User: The target is a LexA family protein from an unclassified Streptomyces, possibly just one domain of it: MGCVIRLTARRLQILETITAHVAAHGVGPSIRELGGAVGLTSSSSVAHQLTQLERGGCLVRTGRAWSTAELTATAVRRLAASR

The starting nanobody, numbered sequentially along its chain, is: EVQLVESGGGLVQPGGSLRLSCAASGSIFGAIVKAWYRQAPGKGRELVAGINSNGGTFYADSVKGRFTISRDNAKNTLYLQMNSLRPEDTAVYYCAFPIVDARRAKIIVYWGQGTLVTVSS

Here is the predicted structure of the unmutated complex.
């Protein structure tokens, strides 16, 4: 199942922020860190977007925490194409 | 073949300001975000500020309201305006550009050499 959902501006910002955070830390951002970065005011709104990205095949997690999320290969290709 | 060169670091008193520059050479067509990172002595590297592909900016909580990231796309240059500097901002500052290798479905991060910022009374 590839990353076939629509990548709205907010979803792109989320994926880009995850990428930048992984570059520094080797793991993705927490819900709080991500919310601040993309302008979502509640943790539940952030979690909803992340769940939609995961269900849509754009993120996978290696553990239970969202900091273990990684972009799928298809999501990476879509970021390249969206530019 | 992307090369990043940071400049603008130096010694400054608490409350002072510095402007960092990051000049990119080579192709940056695959860059998905442009960001500043820092590493203080004895600590891990942390994300300071970033600007994404649509121009949206984001900041670490510790620098919000004091630091401003900006870019000049014509010059392939990224900036970090640092105001109200504190001793805890002392670090080597790096710019980094994650580049998508679409063929390999892989993100490759290019780093600059770093520029030292020291905030000391």

Advisor: All structures and changes in binding here come from prediction, not measurement.

User: What does N54D/K106R do in the first round?

Advisor: It is expected to hurt. Binder N54 in CDR2 only grazes target A9 and Q13, and K106 in CDR3 grazes target V76. The mutant cannot be placed reliably, which such faint contacts do not explain. The start remains the working design.

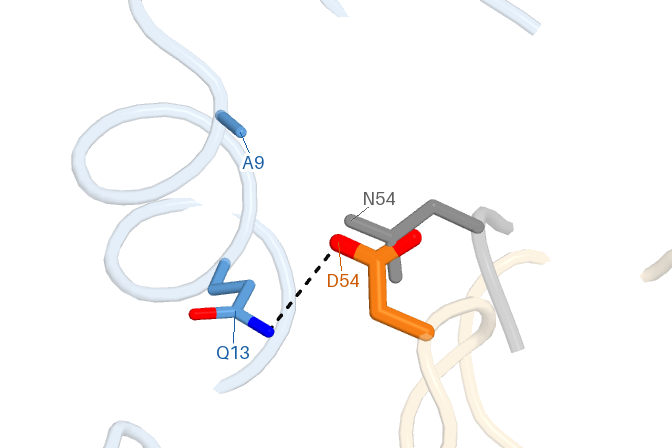
N54D near target A9 and Q13, with the old side chain gray, the new one orange and target residues blue. In every panel, a dashed line is a polar contact in that particular model; the text goes by what most predictions agree on, which may be fewer bonds.

User: What about N52S/N54M?

Advisor: Computed binding goes down, so the pair is dropped. Binder N52, in CDR2, rests against target E16. A shorter serine might lose that contact, but the mutant's position is too uncertain to tell.

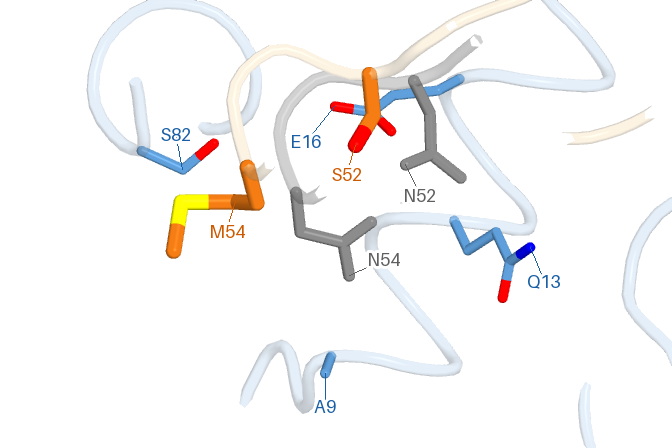
N52S/N54M with target A9, Q13, E16 and S82.

User: And I32R/N52H?

Advisor: This is expected to be a much stronger binder and becomes the working design. In CDR1, I32 lay against target T19 and L79. Arginine keeps the L79 contact and forms a salt bridge with target E16, though it comes near the like-charged target R83. Histidine at 52 hydrogen-bonds to E16 and the backbone of target A37, and touches target Q13. Giving the acidic E16 better partners probably explains the gain, although neither mutation is tested alone.

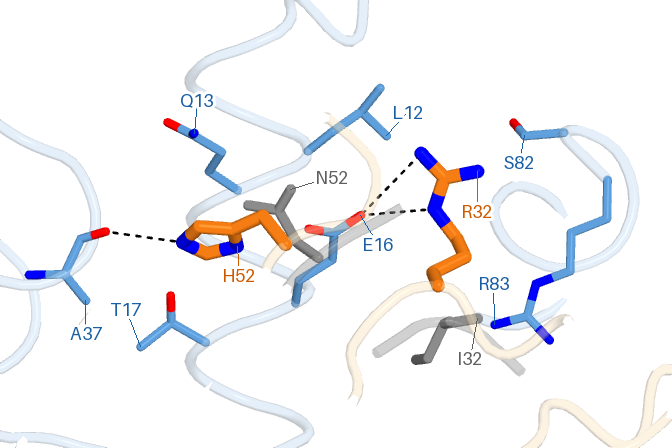
I32R/N52H among target Q13, E16, A37 and R83.

User: How does V33S/S53P fare?

Advisor: It is predicted to be very damaging and is discarded. Binder V33 in CDR1 touches target E16 and A20, while S53 in CDR2 hydrogen-bonds to E16 through side chain and backbone. No dependable complex emerges, plausibly because proline has neither a hydroxyl nor a backbone NH to offer.

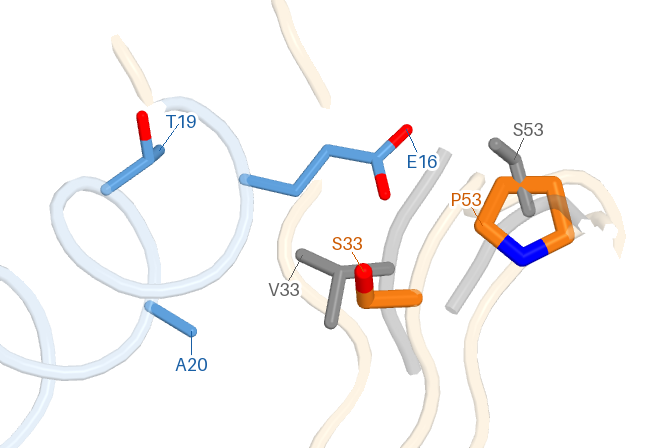
V33S/S53P beside target E16, T19 and A20.

User: What happens with P98K/A105G in CDR3?

Advisor: Computed binding falls sharply, and the working design stays. Binder P98 sits against target T19, and A105 against target A73 and R77. The new arrangement is unresolved, but lysine may crowd the site, while glycine removes a methyl group and could loosen the loop.

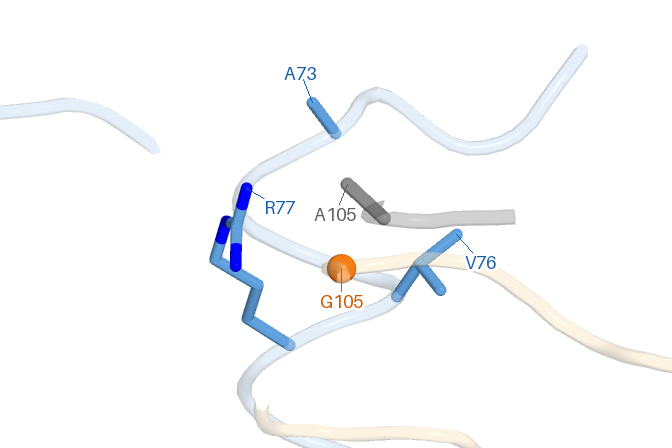
A105G, laid onto the earlier design's pose, with target A73, V76 and R77.

User: And F58Q/I107L?

Advisor: The pair is expected to hurt badly and is set aside. Binder F58 in CDR2 covers target A37, and I107 in CDR3 meets target T19 and V76. Losing the ring or reshaping the branched side chain could spoil these nonpolar fits, though the mutant has no trustworthy placement to show it.

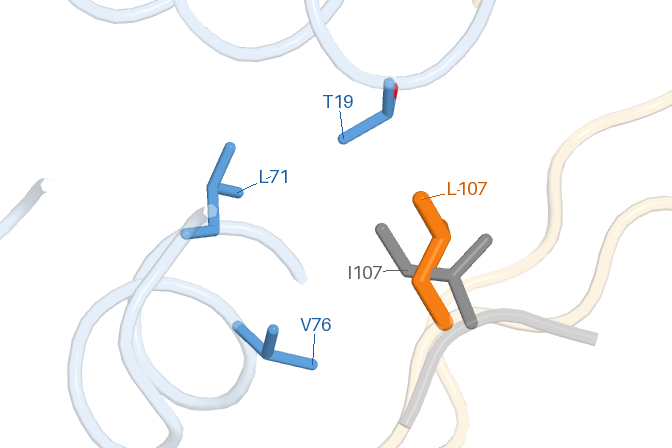
I107L next to target T19, L71 and V76.

User: What does the round with V33N/V109A give?

Advisor: A much weaker predicted binder, which is not kept. Asparagine puts a polar group where binder V33 meets target E16 and A20, and alanine shortens CDR3's V109, which touches target A23. Lost nonpolar contact is a possible cause, but the binding geometry is uncertain.

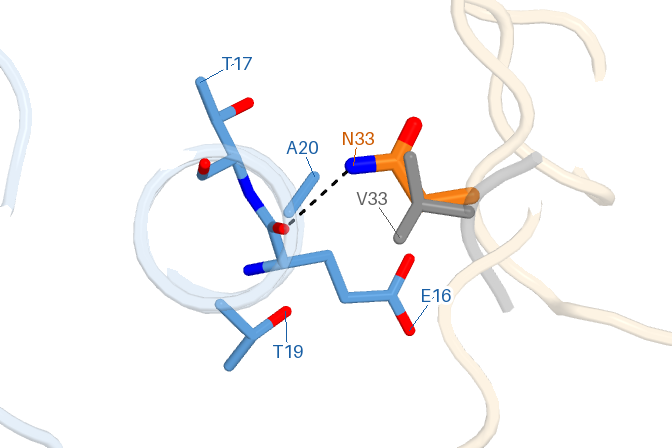
V33N near target E16, T17, T19 and A20.

User: How about H52N/K106W?

Advisor: It is predicted to be very harmful, so the working design holds. The mutations remove the binder histidine that bonds to target E16 and A37, and put a bulky ring where lysine skimmed target V76. Either could matter, and no clear pose separates them.

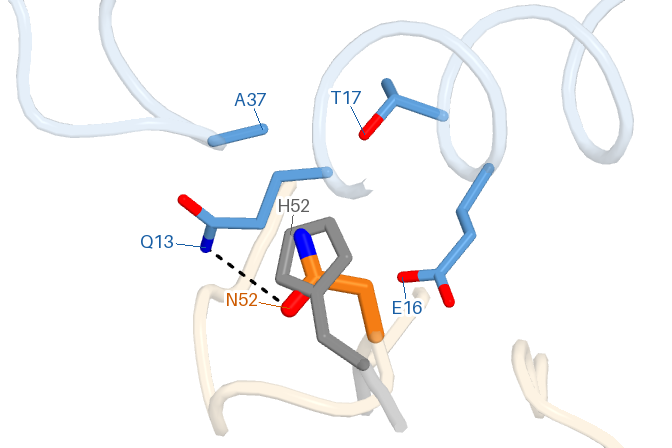
H52N with target Q13, E16, T17 and A37.

User: And V33P/I107D?

Advisor: Computed binding drops steeply, and both are left behind. The complex is again ill-defined. Aspartate would bring a charge to where binder I107 meets target T19 and V76, which is usually costly, and proline could distort CDR1 beside target E16.

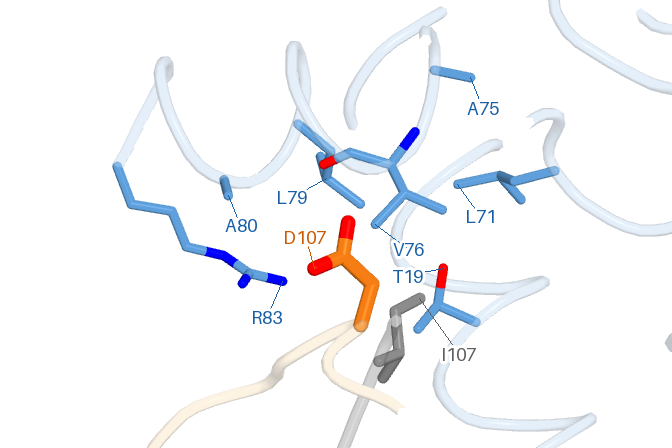
I107D near target T19, V76 and L79.

User: What comes of N54D/P98N/V109T?

Advisor: The trio is predicted to be advantageous and becomes the working design. Binder D54 keeps the hydrogen bond to target Q13 that N54 had acquired, and nestles closer. N98 hydrogen-bonds to the backbone of target T19, which proline cannot do, and touches target A20. T109 still meets target A23. Binder R32 also gains bonds to target S82 and the L79 backbone. The added polar contacts may be responsible, but the credit is shared. N54D was also in the first round's losing pair, so its company seems to matter.

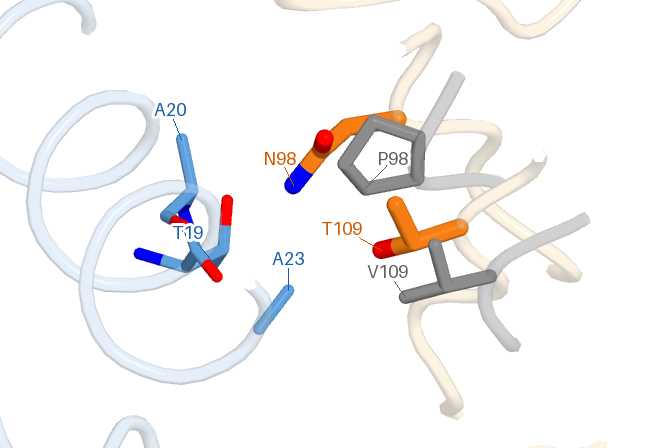
P98N/V109T beside target T19, A20 and A23.

User: What about R32H/V100F?

Advisor: It is predicted to be tolerated, with no real gain, and is not adopted. Histidine loses the salt bridge and hydrogen bonds of binder R32, only brushing target E16 and R83. In CDR3, phenylalanine keeps valine's contacts with target V76, L79 and A80 and extends to E16 and T19. The ring may make up for the lost arginine.

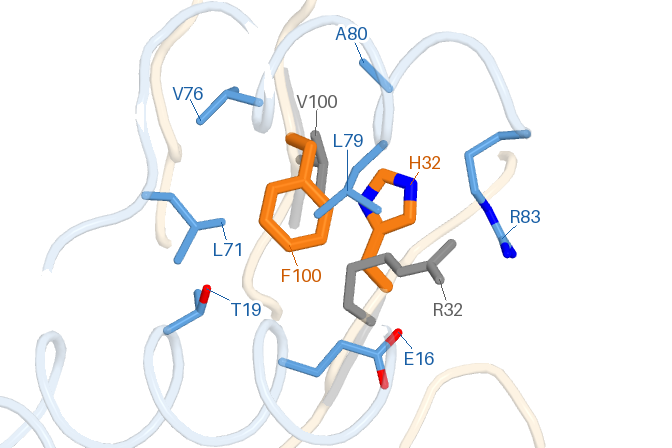
R32H/V100F among target E16, T19, V76, L79, A80 and R83.

User: And going back with R32I/H52N?

Advisor: That is expected to hurt, so R32 and H52 stay. Isoleucine touches target E16, T19, L79 and R83 but makes no salt bridge. Asparagine touches E16 without histidine's hydrogen bonds to it and to target A37. This supports the idea that polar bonding here matters more than contact alone.

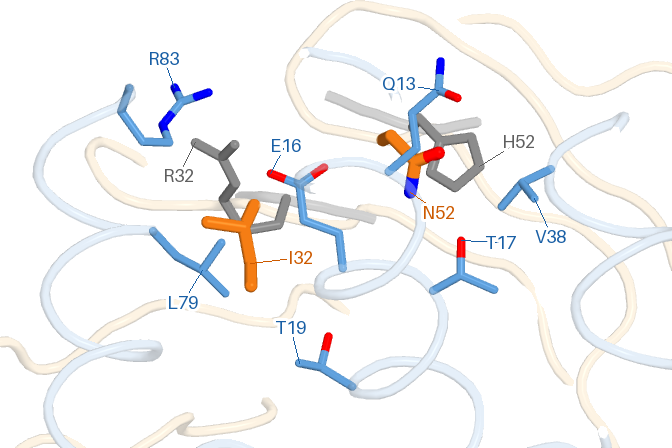
R32I/H52N with target Q13, E16, T19, L79 and R83.

User: What does V33P/A105G do?

Advisor: Computed binding goes far down, and the pair is rejected. Binder P33 keeps touching target E16 but loses A20, while G105 hardly reaches target A73 and R77. The salt bridge from binder R32 to E16 also disappears, suggesting that small changes can unseat neighboring contacts.

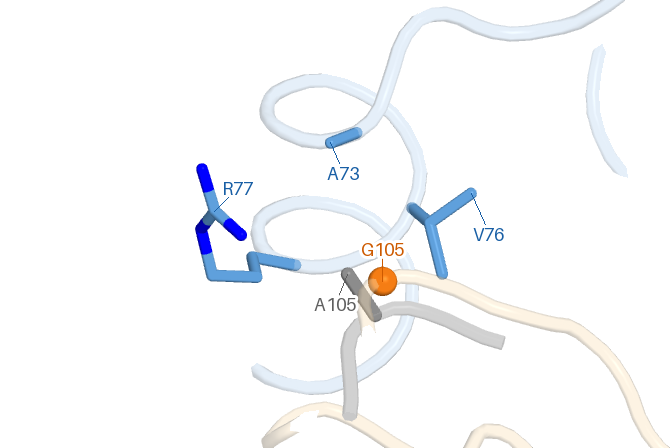
A105G facing target A73, V76 and R77.

User: How does H52I/S53K turn out?

Advisor: It is expected to be a far weaker binder and is not carried forward. Isoleucine still touches target Q13 but cannot replace histidine's hydrogen bonds. Lysine, despite its positive charge, only skims target E16, and serine's bonds are gone. Binder D54 loses Q13 too. CDR2 appears to need precisely placed donors more than extra charge.

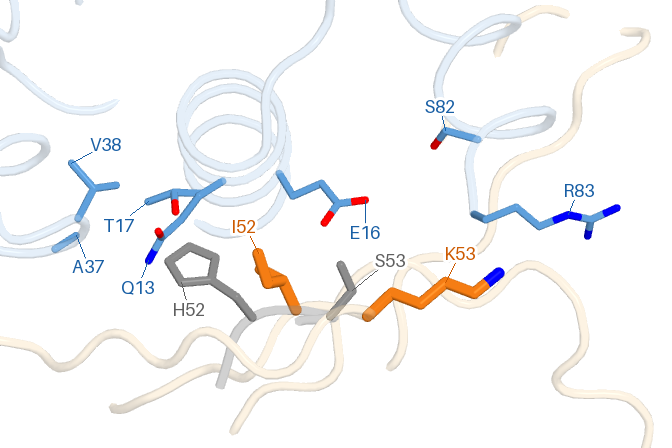
H52I/S53K near target Q13, E16, A37 and R83.

User: And F29S/V100A?

Advisor: This is predicted to be helpful and becomes the working design. In CDR1, F29 touched target R83, whereas serine makes no lasting contact. Binder A100 keeps target L79 and A80 but lets go of V76. Elsewhere, binder Y37 regains a hydrogen bond to the target A20 backbone, L47 meets target H21, and H52 closes against target E16, while other contacts fade. Smaller side chains may let the binder settle better, but the contacts give no clear explanation.

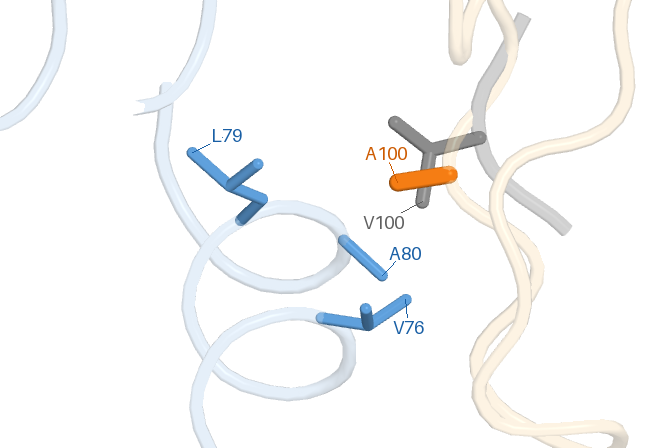
V100A with target V76, L79 and A80.

User: What about R32Q/F58W/I107F?

Advisor: Computed binding goes down, so the working design is unchanged. Glutamine keeps the bond to the target L79 backbone but loses the salt bridge with E16. Binder W58 covers target A37 as phenylalanine did, and F107 adds target L71 and L79 to T19 and V76. The extra contact apparently does not offset the losses.

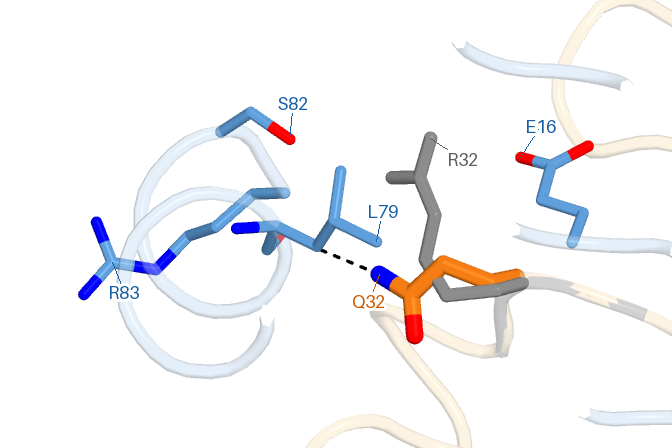
R32Q near target E16, L79, S82 and R83.

User: Which design is best overall, and what does this target want?

Advisor: The best carries F29S/I32R/N52H/N54D/P98N/V100A/V109T. It is expected to bind far more strongly than the start, and its interface is modelled with confidence: EVQLVESGGGLVQPGGSLRLSCAASGSISGARVKAWYRQAPGKGRELVAGIHSDGGTFYADSVKGRFTISRDNAKNTLYLQMNSLRPEDTAVYYCAFNIADARRAKIITYWGQGTLVTVSS

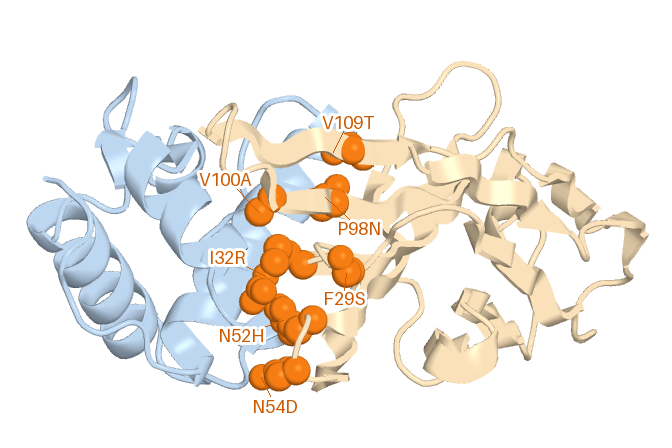
The final complex, with the target pale blue, the binder pale orange and side chains that differ from the start as orange spheres.

The predictions favor surrounding target E16 with polar partners: arginine at binder position 32 for a salt bridge, and histidine at 52 and serine at 53 for hydrogen bonds. Binder D54 bonds to target Q13, and N98 to target T19.

Around these, they favor compact nonpolar side chains: binder V33 against target E16, A100 against L79 and A80, A105 against A73 and R77, and I107 against T19 and V76. Binder F58 covers target A37, while framework residues Y37, R45, L47 and W111 meet the target from A20 to H25.

They disfavor removing the donors at binder positions 52 and 53, replacing V33 with proline or a polar residue, glycine at 105, and charged residues at 98 or 107. Larger rings add contact without a predicted net gain. Every round combines mutations, so these single-position preferences remain inferences.